# Residue replacements in a minibinder against a PadR-like regulator

The target was a PadR-like family transcriptional regulator from Halobacteria.

Target sequence: MVNEDWQNSATDPVLRLLYEAGIAVSPGAITLNLQYQLERPPSRSTVTRAIEGLSDQGLITKMDPEKPYYTLTEEGEEYAEKNISV

Starting binder sequence: MDFKELREYVLEYVKKPSDKSIENIVEVQKELKEEFGLDEEYAKKIIEMVRERRKIFIGIISFIDMAKQKVSDKEEAEKDIKELYEAFKSN

Folding the sequences together gives this model.
Amino acid sequence: MVNEDWQNSATDPVLRLLYEAGIAVSPGAITLNLQYQLERPPSRSTVTRAIEGLSDQGLITKMDPEKPYYTLTEEGEEYAEKNISV
Amino acid sequence: MDFKELREYVLEYVKKPSDKSIENIVEVQKELKEEFGLDEEYAKKIIEMVRERRKIFIGIISFIDMAKQKVSDKEEAEKDIKELYEAFKSN
């Protein structure tokens, strides 16, 4: 469910995946994992926009600024535990 | 090089989980890391995740996605990923 301008249908799935993974994951790998985990997976473009929104909110960040691997920030971990642990 | 050996060992693990089958997967991942010149720090984190049996499917998919950036036939790599996923769902 989308509640804010920065969110879309992939926001919660991406957040959940990164929380469960416990490591940084690339946009391509995120998309592929969701394609096989979900009955109605988001498109690659929807995933990309969710990543941008999560990054803009400080909930995810690149493991290394020069590499396209995203991981949860401390704030992102807290957000995930509050919003997707159900 | 292709991902046949990795796929074979992952399928063996899915069918009969064991310390040996995990070790086989880890060994192939280390060989591929060196052969493709993968990101050392990131690849090591994925390999450790697999060794500890933490979210193996996520680890394998992430590893293959990273490695496919180094191969000329990305469609073949994606086909291998799909085959691995189907094996996980079947077992």

All structures and outcomes described here were predicted by computation, and none was tested in the laboratory.

Step 1. The replacement p.Ser62Ile changed a serine in binder helix 4 that only grazed target Val25, Ala29 and Asn33. The variant was predicted to bind more tightly and became the baseline, the design on which the next replacement was made. Ile62 packed against Val25 and Ala29, probably covering a nonpolar patch for which serine was too small and polar.

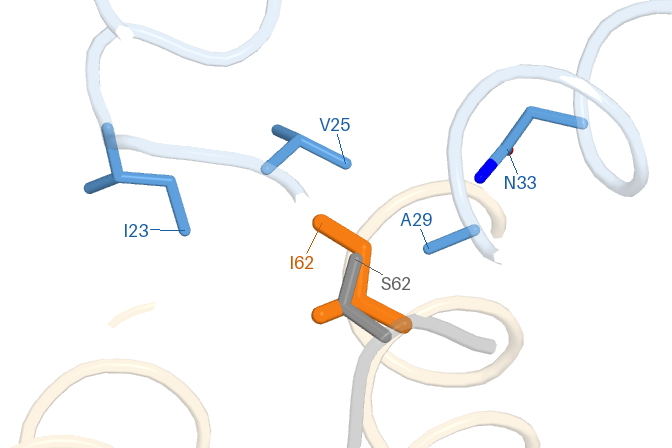
The site of p.Ser62Ile, with the old side chain in gray, the new one in orange, and target Ile23, Val25, Ala29 and Asn33 in blue. These views use one predicted model apiece and draw its polar contacts as dashes; the text goes by what most predictions agree on, which may be fewer bonds.

Step 2. In binder helix 3, p.Ile46Phe altered a residue that rested against target Ile23. This was predicted to be very harmful, and Ile46 stayed. No reliable pose of the complex emerged. Both side chains are hydrophobic, so the likely problem was the size and shape of the ring.

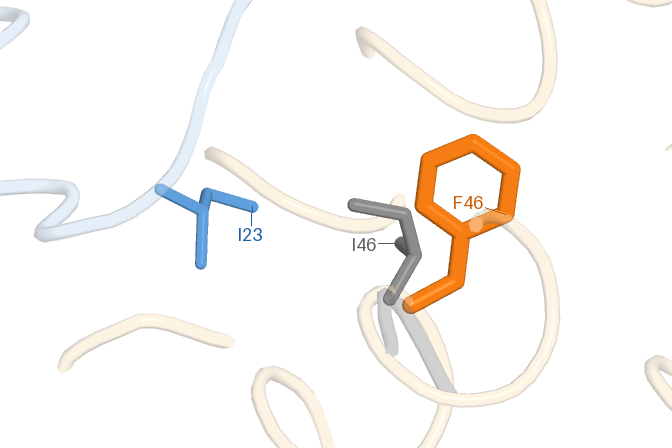
The p.Ile46Phe variant overlaid on the baseline pose, beside target Ile23.

Step 3. Binder Asp39, a loop residue in a salt bridge with target Lys67, was shortened by p.Asp39Ser. The result was far inferior by the score and was discarded. The binder could not be placed with confidence, perhaps because a neutral hydroxyl could not stand in for the carboxylate opposite the lysine.

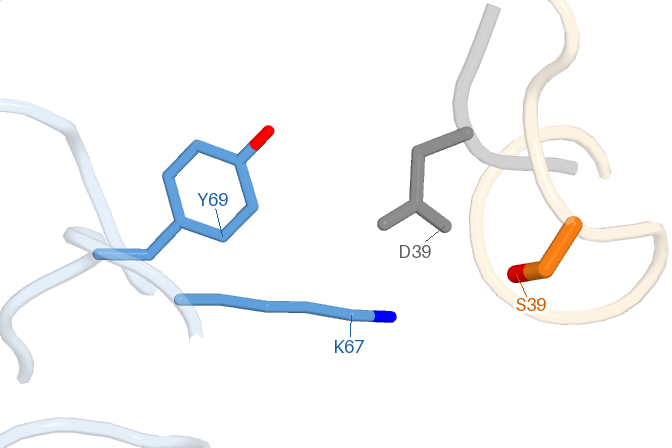
The p.Asp39Ser variant overlaid on the baseline pose, with target Lys67 and Tyr69.

Step 4. With p.Glu78Gly, binder helix 5 lost the side chain of a residue whose backbone hydrogen-bonded to target Tyr36. The variant was predicted to bind much more weakly, so Glu78 was retained. There was no dependable pose to inspect. Glycine could in principle make the same backbone bond, which suggested that its flexibility had instead destabilized the helix.

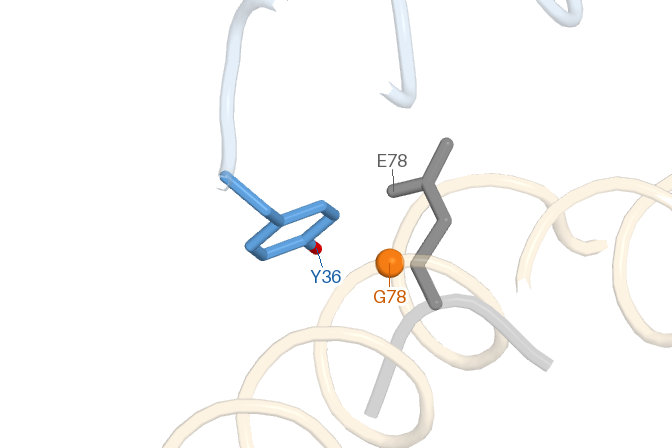
The p.Glu78Gly variant superimposed on the baseline pose, near target Tyr36.

Step 5. The replacement p.Arg54Tyr fell in a binder loop, where the arginine hydrogen-bonded to the backbone of target Ala21. By the score it was far inferior, and it was dropped. The binding mode became uncertain. A rigid tyrosine may have been unable to reach a backbone oxygen accessible to the long, flexible arginine.

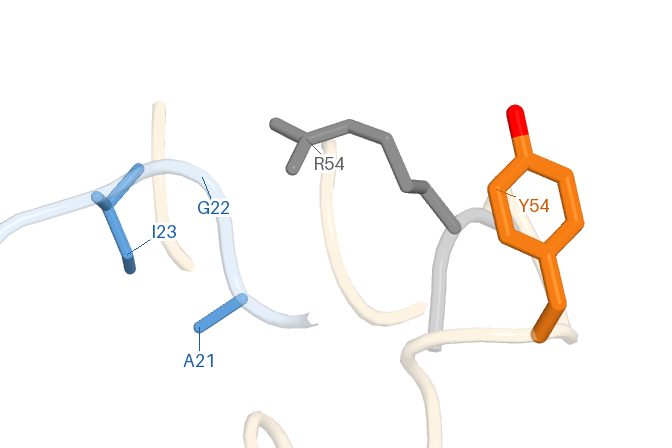
The p.Arg54Tyr variant laid onto the baseline pose, with target Ala21, Gly22 and Ile23.

Step 6. In binder helix 4, p.Ile61Leu moved the branch point of a side chain lying against target Leu32 and Asn33. The change was predicted to be helpful and entered the baseline. Leu61 kept those partners and also reached target Tyr36, although binder Tyr85 lost its hydrogen bond to the Tyr36 backbone. Broader packing, perhaps aided by leucine's preference for helices, seemed to outweigh that loss.

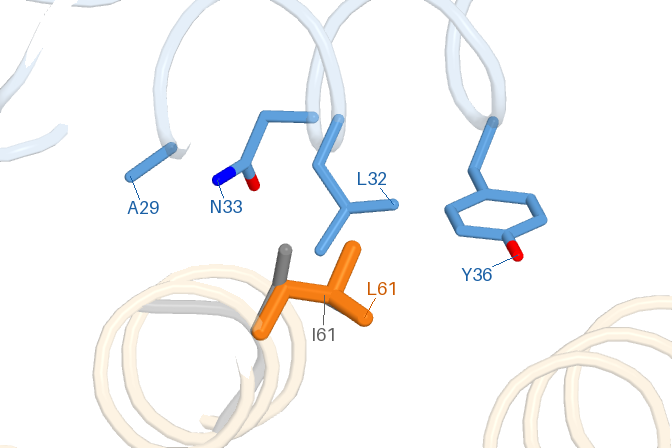
The site of p.Ile61Leu among target Ala29, Leu32, Asn33 and Tyr36.

Step 7. Binder Lys55, a loop residue lying along target Glu20, was changed by p.Lys55Asn. This variant was predicted to bind more weakly and was not kept. Asn55 made a hydrogen bond to the Glu20 backbone, but this apparently did not make up for losing the lysine's packing and its positive charge near an acidic residue.

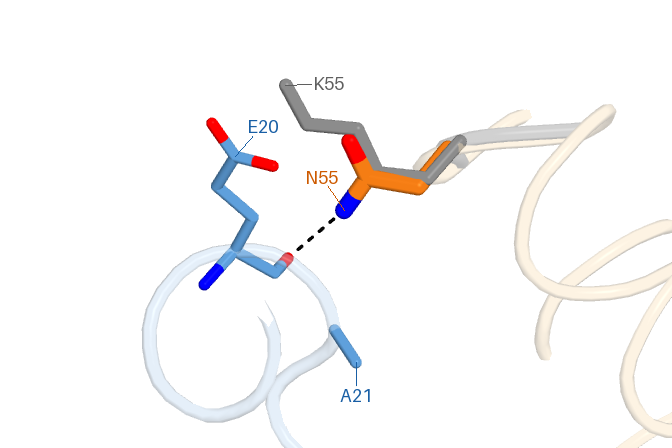
The site of p.Lys55Asn beside target Glu20 and Ala21.

Step 8. The replacement p.Lys45Arg exchanged basic residues in binder helix 3, where the lysine just brushed target Met63. It was predicted to be harmless but offered no clear gain, and the baseline kept Lys45. Arg45 brushed target Ile23 instead, so one marginal contact had seemingly been traded for another.

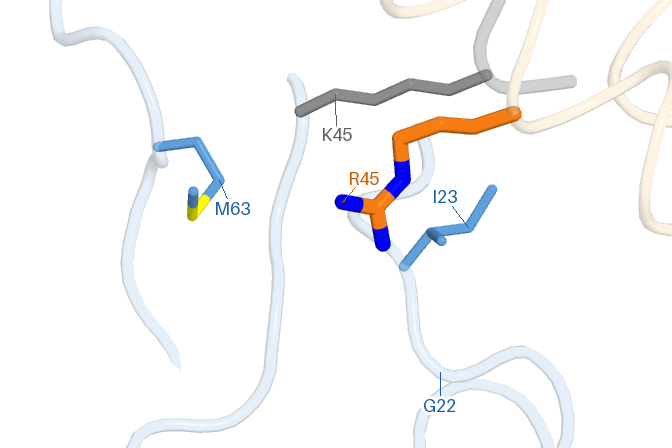
The site of p.Lys45Arg with target Gly22, Ile23 and Met63.

Step 9. With p.Asp39Met, a longer, nonpolar side chain replaced the binder loop aspartate that paired with target Lys67. The prediction was for much weaker binding, and Asp39 remained. As with serine, no trustworthy pose was found. Neither a small polar residue nor a hydrophobic one had served here, which pointed to the negative charge as the important feature.

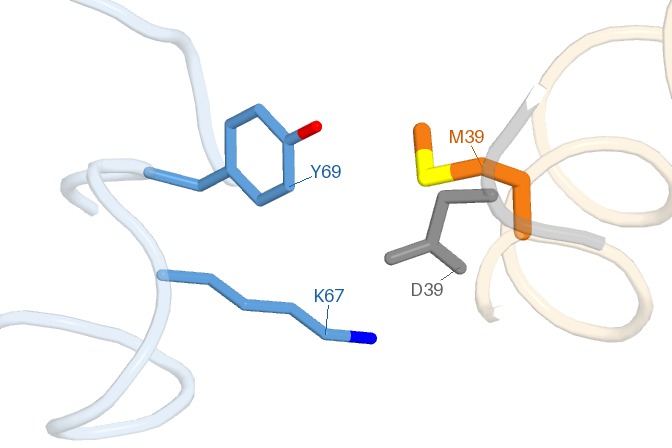
The p.Asp39Met variant overlaid on the baseline pose, with target Lys67 and Tyr69.

Step 10. The combination p.Asp39Ala + p.Asp65Glu + p.Ile81Ala involved three parts of the binder. Asp39 paired with target Lys67, and Ile81 in helix 5 at this stage leaned on target Tyr36. Asp65 in helix 4 sat against target Gly28 and Ala29, hydrogen-bonding to Ser26 and the Ala29 backbone. The variant was far inferior by the score and was set aside. Its placement on the target was unresolved. Given steps 3 and 9, removing the Asp39 charge may have been enough, so the effects of lengthening residue 65 and trimming residue 81 could not be judged.

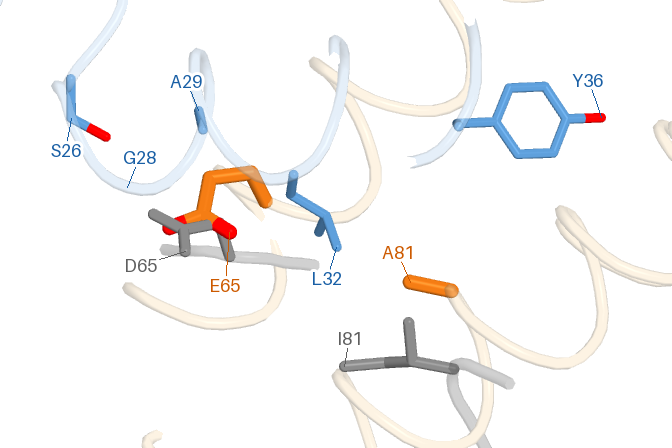
The sites of p.Asp65Glu + p.Ile81Ala with target Ser26, Gly28, Ala29, Leu32 and Tyr36.

Step 11. In p.Lys45Arg + p.Phe57Arg + p.Tyr85Ile, the binder lysine that grazed target Met63 was replaced along with two aromatic residues, in helices 4 and 5, that packed against target Tyr36. The design was predicted to bind much more tightly, and all three replacements were carried forward. Arg57 still lay against Tyr36 and also hydrogen-bonded to it, Ile85 contacted target Leu32, Gln35 and Tyr36, and Arg45 lightly touched target Ile23 and Met63. Elsewhere, binder Ile81 regained a contact with Leu32 present in the starting design, while binder Lys89 met Tyr36 and hydrogen-bonded to the Gln35 backbone. The smaller residue at 85 may have let helix 5 settle closer to the target. Since p.Lys45Arg alone had been neutral, the gain more likely involved the other two replacements, although neither was tried separately.

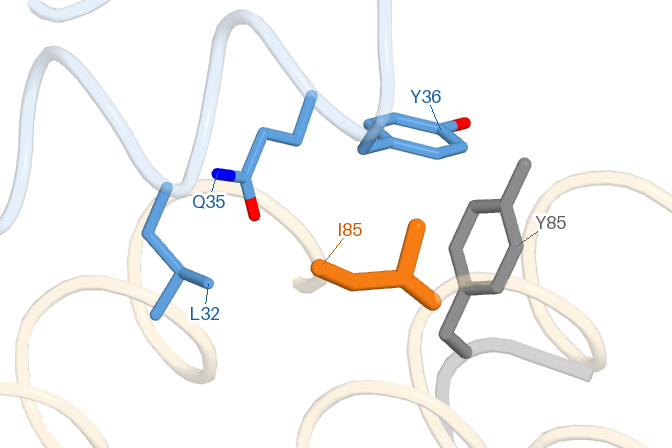
The site of p.Tyr85Ile with target Leu32, Gln35 and Tyr36.

Step 12. The replacement p.Ile62Phe enlarged the binder helix 4 residue that covered target Val25 and Ala29. It was predicted to be very harmful, leaving Ile62 in place. No convincing complex was obtained. Together with step 1, this suggested a site of limited size, which serine underfilled and phenylalanine overcrowded.

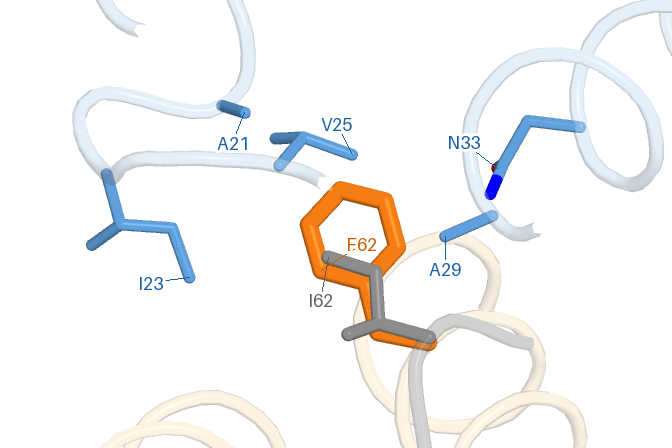
The site of p.Ile62Phe with target Ala21, Ile23, Val25, Ala29 and Asn33.

Step 13. In binder helix 3, p.Glu40Lys reversed the charge of a residue with no persistent target contact. The variant was superior by the score and became the baseline. Lys40 made no lasting contact either, and binder Arg57 lost its hydrogen bond to target Tyr36, so the contacts did not explain the gain.

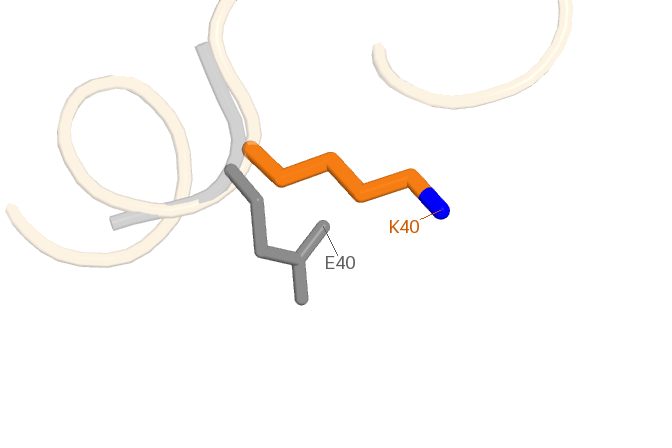
The site of p.Glu40Lys, with no target residue near enough to be drawn.

Step 14. The set p.Ser18Thr + p.Tyr42Ile + p.Lys55Asn changed two binder loop residues and one in helix 3. Ser18 had no regular partner on the target, Lys55 lay along target Glu20, and Tyr42 packed against target Ala24 and Tyr69 while hydrogen-bonding to the Ala24 backbone. The variant was predicted to bind much more weakly and was rejected. Ile42 kept only the Tyr69 contact, Asn55 again bonded to the Glu20 backbone, and Thr18 remained unengaged. Binder Met66 gained a contact with Tyr69, but binder Ile46 came away from target Ile23. The drop exceeded that for p.Lys55Asn alone, so losing the tyrosine's hold on Ala24 plausibly contributed.

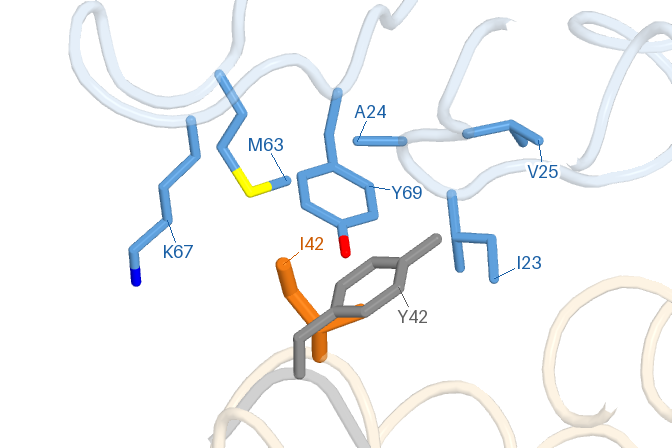
The site of p.Tyr42Ile with target Ile23, Ala24, Val25, Met63, Lys67 and Tyr69.

Step 15. Binder Ile58 in helix 4, which rested on target Leu17, was the site of p.Ile58Asp. By the score the variant was far inferior, and the baseline stood. The binder had no well-defined position on the target, probably because burying a carboxylate against leucine would strip it of water without offering a polar partner.

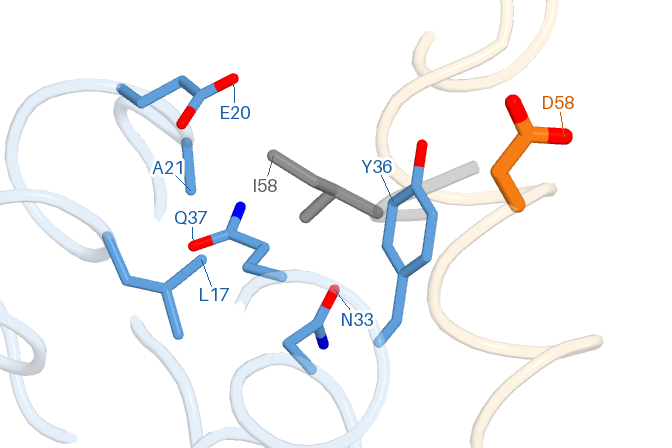
The p.Ile58Asp variant laid onto the baseline pose, with target Leu17, Glu20, Ala21, Asn33, Tyr36 and Gln37.

Step 16. Near the binder's amino terminus, p.Asp2Thr changed a loop residue that had no stable contact with the target. Predicted binding was essentially unchanged, and the replacement was not adopted. Thr2 also stayed out of the interface. The hydrogen bond from binder Arg57 to target Tyr36 reappeared, suggesting, as in step 13, that this bond counted for little.

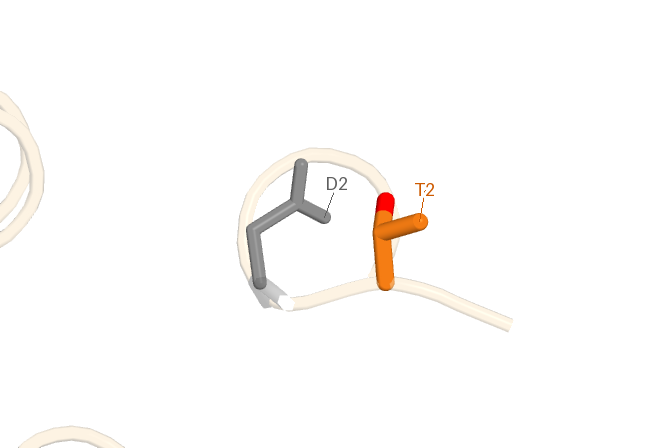
The site of p.Asp2Thr, with the old binder laid onto the new pose and no target residue close enough to be drawn.

Step 17. The combination p.Tyr42Ile + p.Met49Arg + p.Lys55Asn altered binder Tyr42, which held target Ala24 and Tyr69, and binder Lys55, beside target Glu20. It also changed Met49 in binder helix 3, which covered target Ala21 and Ile23. Together the replacements were predicted to be very harmful, and none was kept. No pose was secure enough to show contacts. Several neighboring interactions may have been weakened at once, but this step could not separate them.

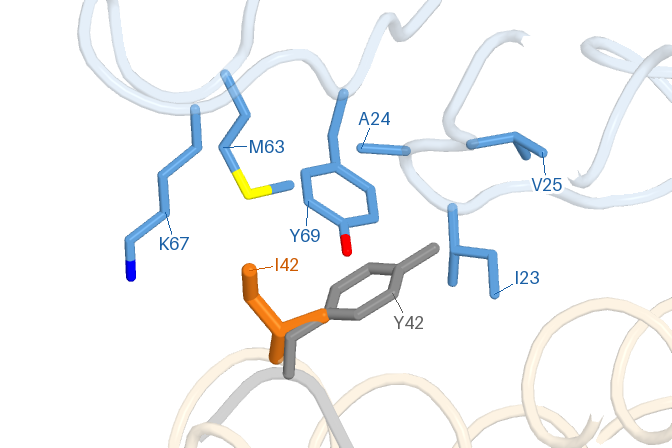
A view of p.Tyr42Ile with nearby target residues, including Ala24, Met63 and Tyr69.

Step 18. On its own, p.Met49Arg put a charged residue in place of the binder methionine over target Ala21 and Ile23. The variant was predicted to bind much more weakly, and Met49 was retained. Arg49 touched target Gly22 and Ile23 but no longer Ala21. Farther away, binder Leu61 lost its contact with target Tyr36, and binder Lys89 lost a hydrogen bond to the backbone of target Leu38. The charged group probably suited this nonpolar patch poorly and shifted the binder, which may also have contributed in step 17.

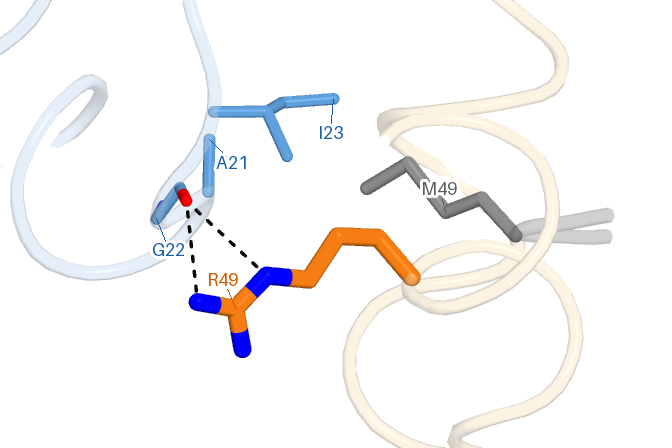
The site of p.Met49Arg with target Ala21, Gly22 and Ile23.

The best design overall was the baseline established in step 13, carrying p.Glu40Lys + p.Lys45Arg + p.Phe57Arg + p.Ile61Leu + p.Ser62Ile + p.Tyr85Ile. It was far superior to the starting design by the score, and its interface was predicted with confidence.

Final binder sequence: MDFKELREYVLEYVKKPSDKSIENIVEVQKELKEEFGLDKEYAKRIIEMVRERRKIRIGILIFIDMAKQKVSDKEEAEKDIKELIEAFKSN

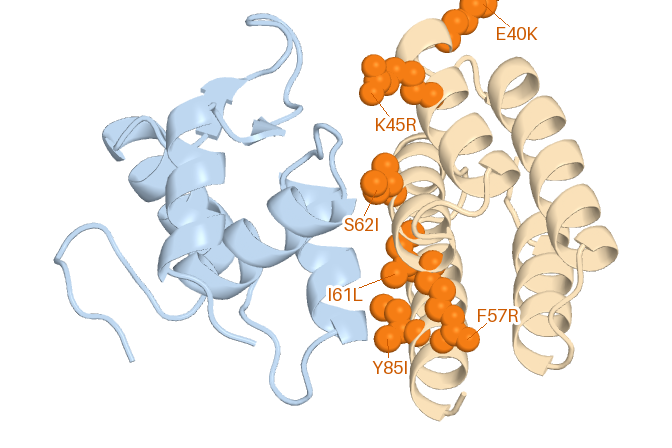
The whole final complex, with the target in pale blue, the binder in pale orange and the side chains that differ from the start as orange spheres.

For this target, the predictions favored a core of medium-sized nonpolar side chains. Binder Ile46 and Met49 covered target Ile23, Ile58 met target Leu17, and Ile62 fitted against target Val25 and Ala29. Around target Leu32 and Tyr36, the favored arrangement used binder Leu61, Ile81 and Ile85, with Arg57, Phe88 and Lys89 also lying against the tyrosine. Arg57 and Ile85 were supported only as part of a combination.

Beside that core, the predictions favored keeping binder Asp39 opposite target Lys67, Arg54 as a hydrogen-bond donor near target Ala21, and Lys55 along target Glu20. Binder Tyr42 and Asp65 supplied hydrogen bonds, the first to target Ala24 and the second to Ser26 and Ala29, though neither was varied alone. In the binder, the predictions argued against phenylalanine at 46 or 62, charged residues such as arginine at 49 or aspartate at 58, glycine at helical position 78, and loss of the negative charge at 39.